Designing a nanobody against a DUF6673 domain-containing protein

The site on this DUF6673 domain-containing protein from Lachnospiraceae poses a mixed chemical problem. Its helices present greasy side chains beside charged and polar ones, so a binder must cover the former without stranding the latter away from water or a partner. All structures and binding outcomes here are computed predictions, not measurements.

Target sequence: MVIHGICLDFALYNADKDTKEKYFRELEKMQHLLKNVPHGNEQEKNKYLCDSIKQMFDSIFGEGAGVEVCGEENDLLLHMDAYEQLVNEQIRQQEQYNGIMERLGSMRKRK

Starting nanobody: DVQLQASGGGSVQAGGSLRLSCVASQNLDDFFILGWYRQVPGSQRERVALIIDDFANYAGSVEGRFTISRDNAKNSIYLQMNNLKPEDSAVYYCRALGLGQYWGQGTQVTVSS

In silico complex, binder last:
């Protein structure tokens, strides 16, 4: 897949389980992120959220991937967009897989 | 089991305002990103606005006219839509992203010229 012009090897359905395990582990961490936003000004909160998204990309795709996709600056708009694209692709792959399984299930039913 | 209930759609004249509401069946802090999307017949759903904590992201076509907000006490997000244009006519959906994704049922917005 491609996010912000960066090619990422993101195959959850037919890839080895390493990428899938990393993705869902990082997704779980992101679910708790809002409970840990530091008490500080808006700039500190913004940096925390940007760094968290970069760390997610680094964990899944290797060190530096977060900076490649989201840039070095604390542009939360770009980081939010990158995160949404990644989650949308995971969902697309899961829906495609589920659709295949439903069609195979229907083909096996006997009259 | 997460449910989202969207409301507040309707018909207005161009230049008018509407406020959409979306009530979640659980705490909004269980979701990393909350947002509003819209769809016209024959097109894919397009992003209108996203919110993380207090930070909002807007589609360019609505920036300066629309405002997304949240109220954790009511488990609700809102979309205040001002200076509405006929091009804003669509079905509007709220979305919550956490471990899974959840969609509201949609609410129709119709803007007359």
């Amino acid at each position: 897949m491609v996010i912000h012009g960066i090619c990422l090897d993101f195959a959850l359905y037919n890839a080895d389980k390493d990428t899938k395990e990393k993705y869902f582990r990082e997704l779980e961490k992101m679910q708790h992120l809002l409970k840990n936003v530091p008490h500080g000004n808006e700039q500190e909160k913004n940096k925390y959220l940007c760094d968290s998204i970069k760390q997610m990309f680094d964990s899944i795709f290797g060190e530096g991937a977060g900076v490649e996709v989201c840039g070095e600056e604390n542009d939360l708009l770009l980081h939010m967009d990158a995160y949404e694209q990644l989650v949308n692709e995971q969902i697309r792959q899961q829906e495609q897989y589920n659709g295949i399984m439903e069609r195979l299930g229907s083909m096996r039913k006997r009259k | 089991d997460v449910q989202l209930q969207a409301s507040g759609g309707g018909s207005v004249q161009a230049g008018g305002s509407l406020r959409l509401s979306c009530v979640a069946s659980q705490n909004l802090d269980d979701f990393f990103i909350l947002g509003w999307y819209r769809q016209v017949p024959g097109s894919q759903r397009e992003r209108v606005a996203l919110i993380i904590d207090d930070f909002a992201n807007y589609a360019g076509s609505v920036e300066g006219r629309f405002t997304i907000s949240r109220d954790n006490a009511k488990n609700s997000i809102y979309l205040q839509m001002n200076n509405l244009k006929p091009e804003d006519s669509a079905v509007y959906y709220c979305r919550a992203l956490g471990l899974g994704q959840y969609w509201g049922q949609g609410t129709q917005v119709t803007v007359s010229s």

Numbering is sequential along each chain and follows no antibody scheme. Each candidate edits the binder, starting from the best design so far.

Candidate 1 is F32A/L97F. In CDR1, Phe32 rests against target Met30, Leu33, Ile53 and Tyr83; in CDR3, Leu97 meets target Val87. The predicted binding call is a loss. The binder shifts, with Ala32 touching target Leu34 and Phe97 covering target Tyr83, Glu84 and Val87. The new ring may not repay the hydrophobic contact given up at position 32.

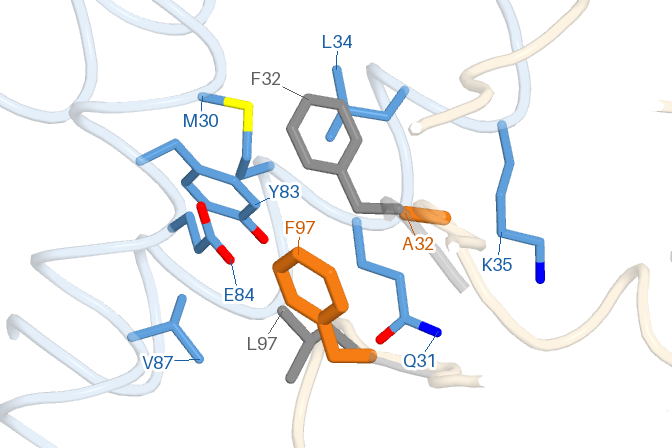
F32A/L97F near target Leu34, Tyr83 and Val87, with old side chains gray, new ones orange and target residues blue. Each close-up shows one of several predicted models, with close polar atoms joined by dashes; the text follows the consensus of the predictions, so the two can differ.

Candidate 2 is D54S/F55W, in CDR2. Asp54 lies near the like-charged target Glu42, and Phe55 contacts target Glu42, Lys45, Asn46, Leu49 and Leu76. As modelled, the edits may render the binder less potent. Ser54 removes the charge conflict and Trp55 keeps the same partners, so the contacts do not readily explain the loss.

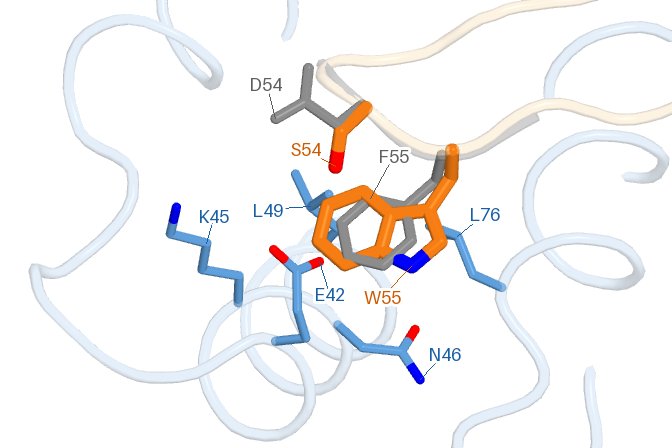
D54S/F55W beside target Glu42, Lys45, Asn46, Leu49 and Leu76.

Candidate 3 is L50D/D54G/L99I. Leu50 touches target Glu84, Asp54 neighbours target Glu42, and Leu99 in CDR3 meets target Glu28 and Gln31. The edits are expected to lower affinity sharply. No reliable binding arrangement emerges. One plausible cause is repulsion between the new Asp50 and target Glu84.

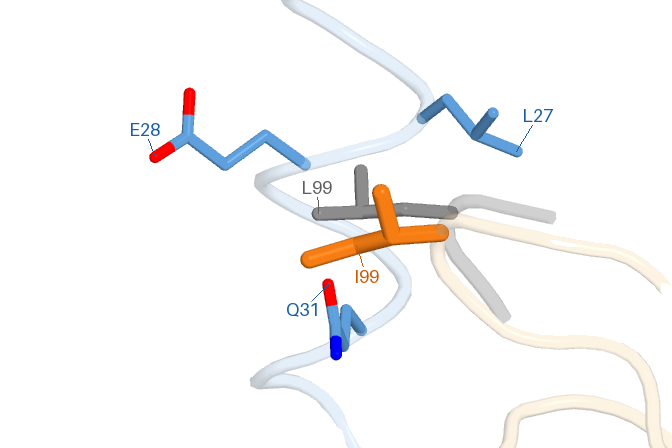
L99I laid onto the earlier pose, near target Leu27, Glu28 and Gln31.

Candidate 4 is Y58W/Q101N. Tyr58 in CDR2 has no consistent target partner, while Gln101 in CDR3 leans on target Ile91. Here predicted binding suffers badly. Trp58 still lacks a partner and Asn101 still reaches target Ile91, leaving so large a drop unexplained.

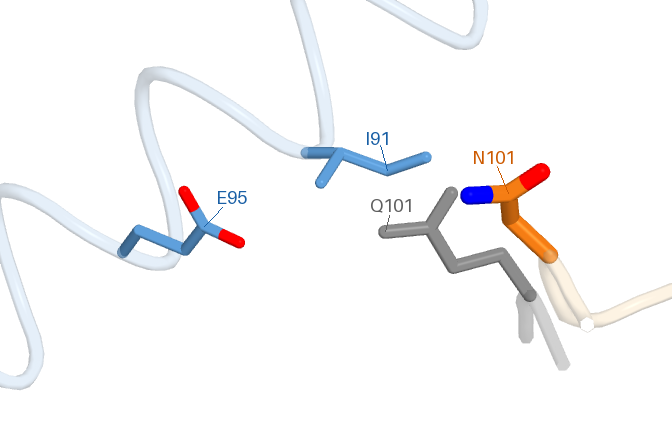
Q101N beside target Ile91 and Glu95.

Candidate 5 is D29K/G98A. Asp29 in CDR1 grazes target Gln31 and Leu34, and Gly98 in CDR3 grazes target Leu27. The computed binding call is a loss. Lys29 makes only light contacts, now including target Lys35, and Ala98 presses on target Gln31. The paired positive charges or a less flexible CDR3 could be responsible.

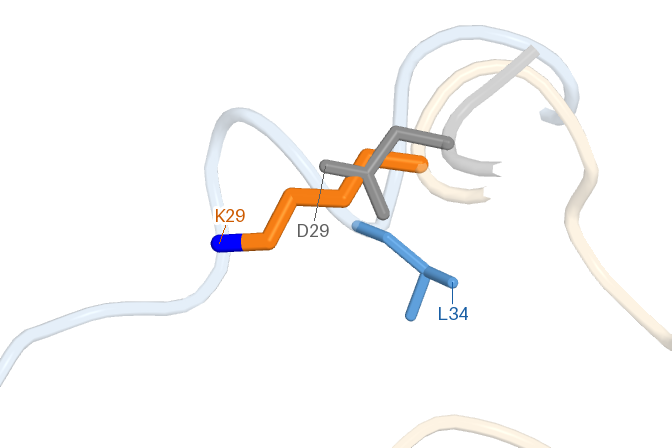
D29K beside target Leu34.

Candidate 6 is F32H/L50F. Phe32 occupies the patch of target Met30, Leu33, Ile53 and Tyr83, and Leu50 adjoins target Glu84. The prediction is a far less potent binder. In a shifted pose, His32 touches target Gln31 and Leu34 and hydrogen-bonds to target Tyr83, while Phe50 meets target Leu77 and Met80. Histidine may be too polar here, or Phe50 too bulky.

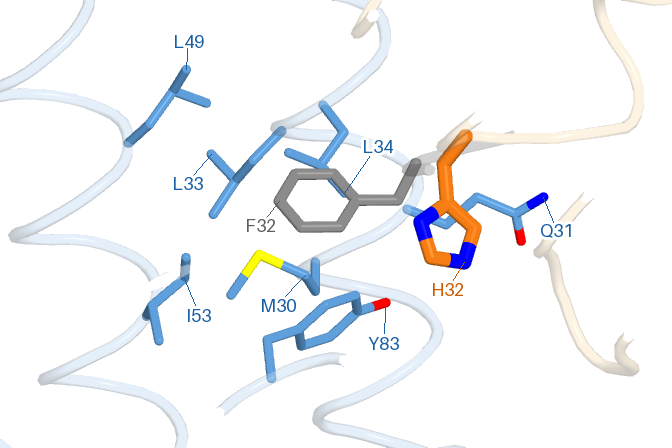
F32H among target Met30, Gln31, Leu34 and Tyr83.

Candidate 7 is F32Y/I52L. Phe32 sits on that same patch, and Ile52 in CDR2 contacts target Leu49 and Met80. The edits are expected to raise affinity, and both are carried forward. The binder resettles: Tyr32 moves to target Leu27 and Gln31, Leu52 reaches target Leu34 and Tyr83, and binder Ile33 gains target Glu84 and Val87. The hydroxyl may favor a more polar location while leucine covers the greasy surface, though neither edit is tested alone.

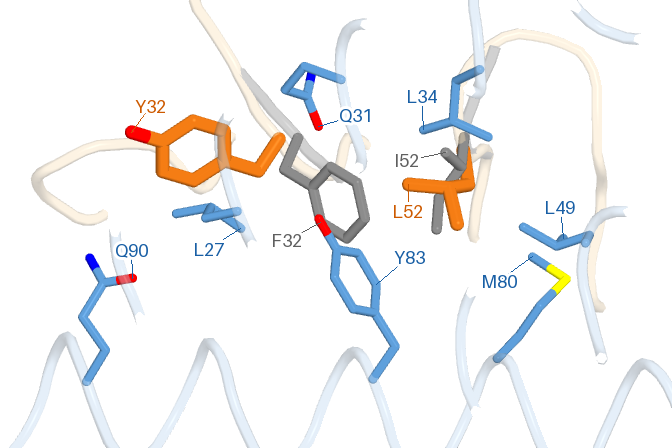
F32Y/I52L near target Leu27, Gln31, Leu34 and Tyr83, with the old binder laid onto the new pose.

Candidate 8 is L50F/G100L. Leu50 lies against target Glu84, and Gly100 in CDR3 brushes target Ile91. Modelled binding suffers greatly relative to candidate 7. The binder can no longer be placed with confidence, perhaps because one or both positions lack room for a larger side chain.

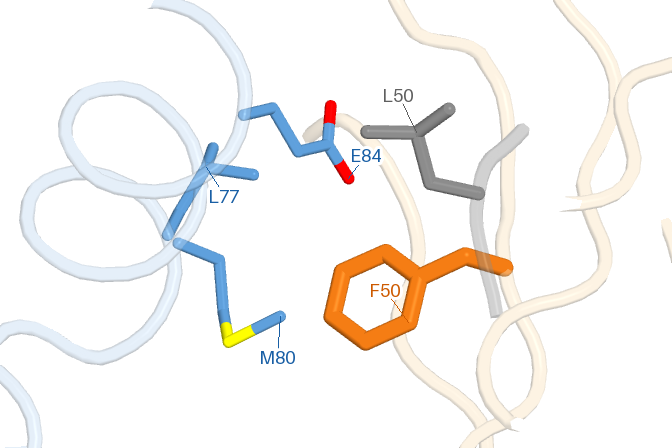
L50F beside target Leu77, Met80 and Glu84.

Candidate 9 is Y32W/F55M. Tyr32 contacts target Leu27 and Gln31, and Phe55 now spans target Leu34, Val37, Lys45, Leu49, Leu76 and Met80. The predicted call is a large loss. The pose changes, with Trp32 lodging among target Met30, Leu34, Leu49, Ser52 and Tyr83 and hydrogen-bonding to that methionine's backbone. Met55 reaches only target Glu42 and Leu76. Losing the broad coverage of Phe55 may outweigh anything tryptophan adds.

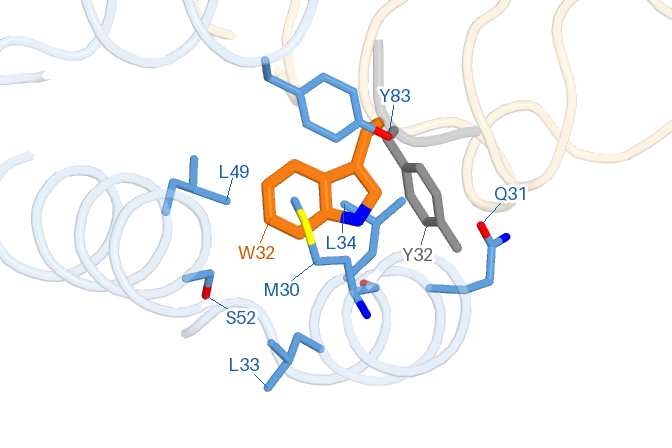
Y32W near target Met30, Leu34, Leu49 and Tyr83, with the old binder laid onto the new pose.

Candidate 10 is F31H/F55V/N57R. Phe31 skims target Gln31, Phe55 covers the patch around target Leu49, and Asn57 touches target Leu77 and Met80, hydrogen-bonding to the former's backbone. By prediction, the edits may leave the binder much less potent. The binder shifts, His31 has no lasting partner, and Val55 keeps only target Lys45, Leu49 and Leu76. Arg57 forms a salt bridge to target Glu42 and a hydrogen bond to target Asn46, which apparently cannot replace the lost packing.

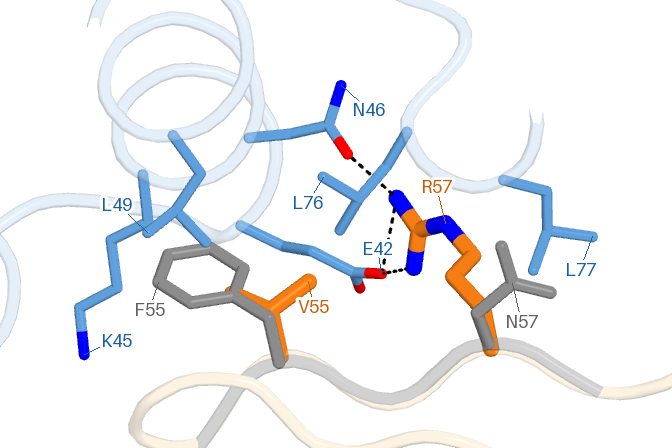
F55V/N57R near target Glu42, Asn46, Leu49 and Leu76, with the old binder laid onto the new pose.

Candidate 11 is A56L/R95D. Ala56 in CDR2 lightly contacts target Leu76, Leu77 and Met80. Arg95 in CDR3 forms a salt bridge to target Glu84 and a hydrogen bond to target Asn88. The edits are expected to lower affinity steeply. No dependable pose remains, plausibly because charge reversal turns attraction into repulsion, although Leu56 may also crowd the interface.

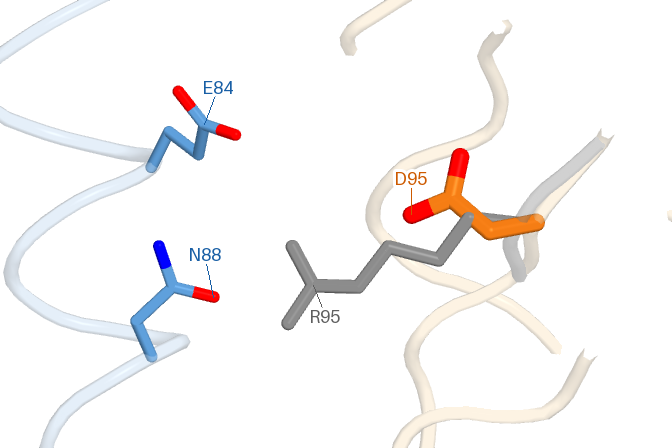
R95D laid onto the earlier pose, beside target Glu84 and Asn88.

Candidate 12 is I33V/G98L. Ile33 in CDR1 lies across target Tyr83, Glu84 and Val87, and Gly98 just reaches target Gln90 and Ile91. Computed binding suffers severely, and the binder's placement becomes uncertain. Valine may underfill its space, or leucine may distort CDR3.

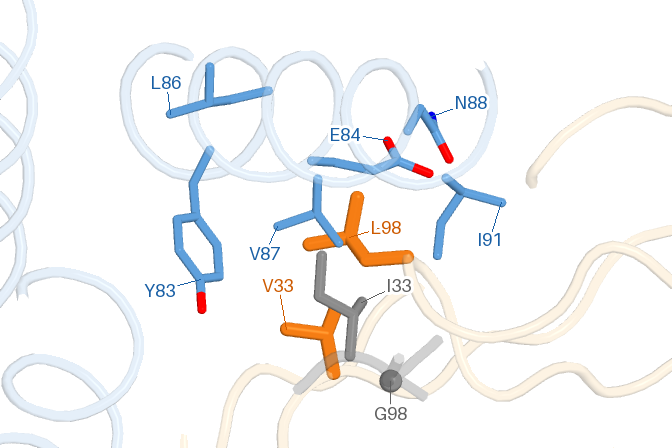
I33V/G98L laid onto the earlier pose, near target Tyr83, Glu84, Val87 and Ile91.

Candidate 13 is D29H/L52W. Asp29 rests on target Lys35, and Leu52 on target Leu34 and Tyr83. The modelled call is a heavy loss, with no trustworthy arrangement to inspect. Tryptophan may overfill the space leucine occupies, and removing an acid beside a target lysine could add to the cost.

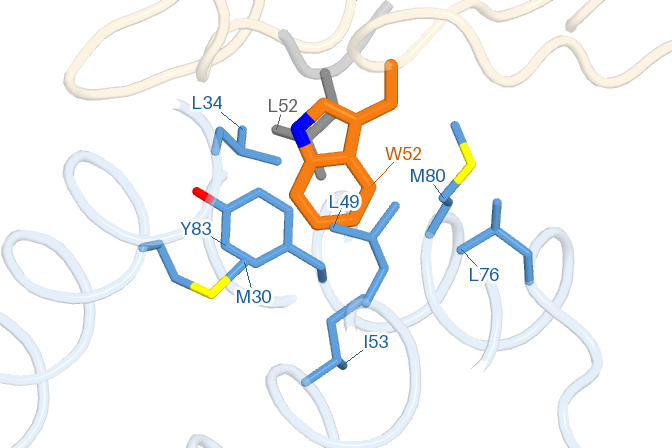
L52W among target Leu34, Leu49, Met80 and Tyr83.

Candidate 14 is L50Y/A56M. Leu50 meets target Glu84, and Ala56 skirts target Leu76, Leu77 and Met80. The edits are predicted to render the binder far less potent. Its pose is unresolved, but excess bulk would fit the earlier losses with larger residues at these positions.

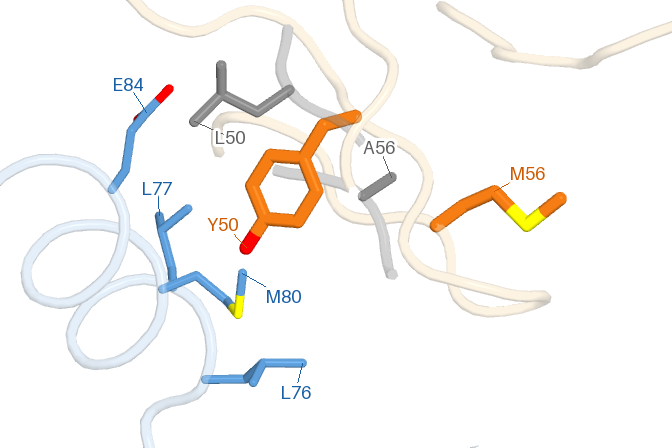
L50Y/A56M beside target Leu76, Leu77, Met80 and Glu84.

Candidate 15 is G98Q/G100W. Both glycines brush target Ile91, and Gly98 also brushes target Gln90. The edits are expected to lower affinity greatly. No clear docking results, suggesting that CDR3 needs compactness or backbone freedom here.

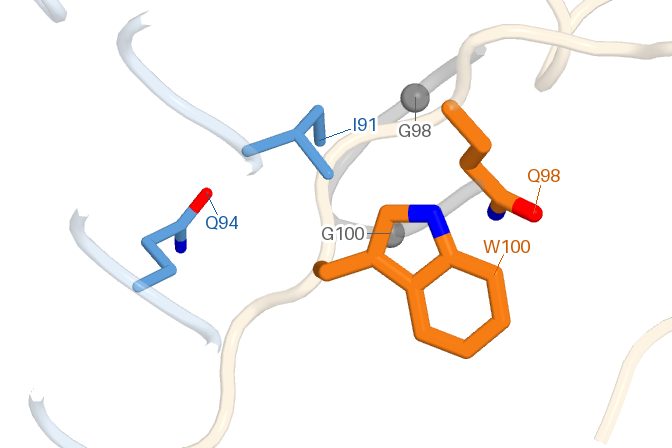
G98Q/G100W laid onto the earlier pose, near target Ile91 and Gln94.

Candidate 16 is N57V/G100S. Asn57 contacts target Leu77 and Met80, with a hydrogen bond to the former's backbone, and Gly100 grazes target Ile91. Predicted binding improves over candidate 7, making this the best design so far. Val57 gives up the hydrogen bond but nestles against target Leu76, Leu77 and Met80. Ser100 stays in light contact, and binder Leu99 gains a backbone hydrogen bond with target Gln90. Valine probably suits its nonpolar neighbours, though serine may contribute too.

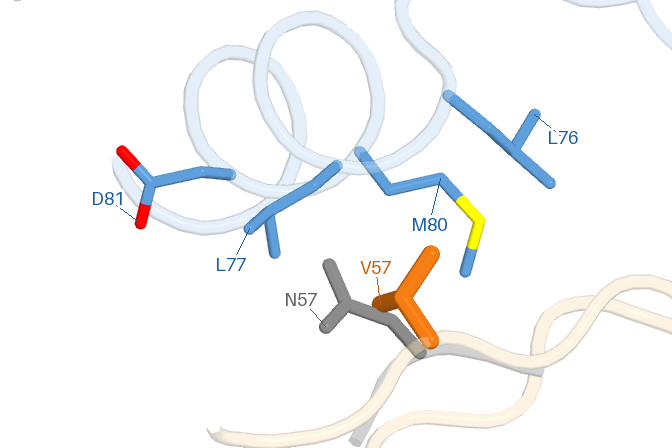
N57V beside target Leu76, Leu77, Met80 and Asp81.

Candidate 17 is Y32F/G98L. Tyr32 lies on target Leu27 and Gln31, and Gly98 skims target Val87, Gln90 and Ile91. The predicted call against candidate 16 is a large loss. The binder moves: Phe32 returns to target Met30, Leu33, Ile53 and Tyr83, Leu98 meets target Gln31, and binder Ile33 leaves target Glu84 and Val87. The hydroxyl may help select the favored pose, but Leu98 could also force the shift.

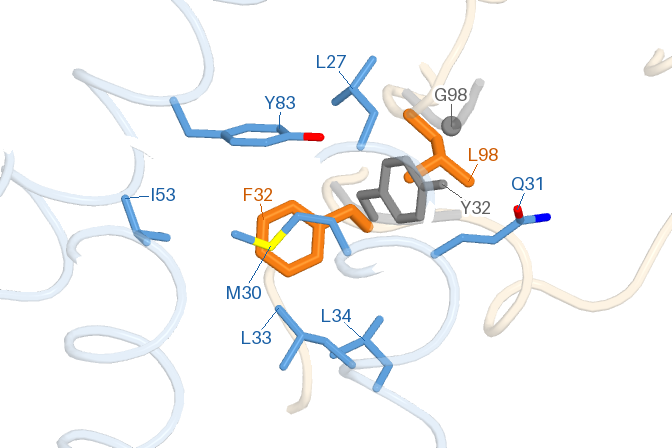
Y32F/G98L near target Leu27, Met30, Gln31 and Tyr83, with the old binder laid onto the new pose.

Candidate 18 is D53G/L99R/Q101I. Asp53 in CDR2 touches target Leu34 and forms a salt bridge to target Lys35. Leu99 contacts target Phe24 and has a backbone hydrogen bond with target Gln90, while Gln101 meets target Ile91. The edits are expected to raise affinity and are kept. Gly53 only grazes target Leu34, Arg99 grazes target Ile91 and Gln94, and Ile101 lies against target Ile91. Binder Asp29 and Tyr32 gain backbone hydrogen bonds with target Gln31 and Tyr83, respectively. A better-seated CDR1 and a nonpolar match at 101 may outweigh the lost contacts.

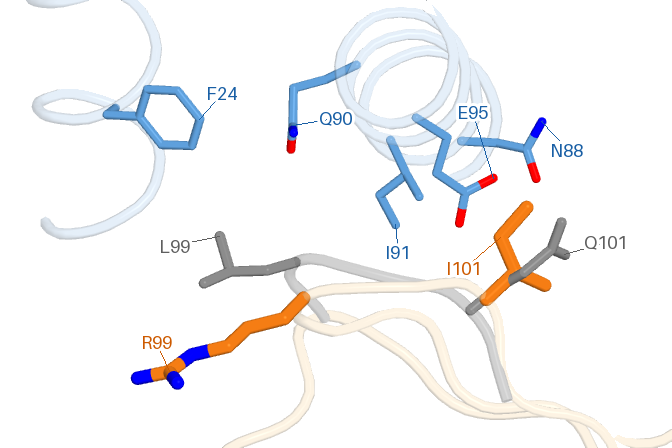
L99R/Q101I near target Phe24, Gln90, Ile91 and Glu95.

The best design overall is candidate 18, which carries F32Y/I52L/D53G/N57V/L99R/G100S/Q101I. It is predicted to bind far better than the starting nanobody, through a confidently modelled interface.

Final sequence: DVQLQASGGGSVQAGGSLRLSCVASQNLDDFYILGWYRQVPGSQRERVALILGDFAVYAGSVEGRFTISRDNAKNSIYLQMNNLKPEDSAVYYCRALGRSIYWGQGTQVTVSS

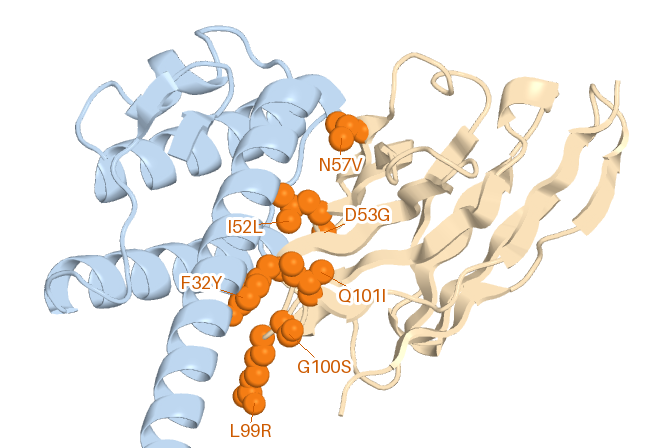
The whole final complex, with the target pale blue, the binder pale orange and side chains that differ from the start as orange spheres.

For this target, the predictions favor a closely fitted hydrophobic CDR2. Binder Leu50, Leu52, Phe55 and Val57 cover the surface formed by target Leu34, Leu49, Leu76, Leu77 and Met80, with a phenyl ring at 55 and aliphatic side chains around it. In CDR1 they favor Tyr32 against target Leu27, Gln31 and Val87, with Ile33 against target Tyr83 and Glu84. Binder Leu97 and Ile101 extend the nonpolar contact to target Ile91.

They also favor positive charge and hydrogen-bond donors opposite the target's acids. Binder Arg47 pairs with target Asp81 and Glu84, binder Arg95 and Tyr37 also engage target Glu84, and binder Ser100 hydrogen-bonds to target Glu95.

Because the edits always come in groups, blame at any single position is an inference. Even so, the predictions argue against acids at binder positions 50 and 95, aromatic bulk at 50 and 52, large side chains at 56 and 100, and replacing Tyr32, Phe55 or Gly98.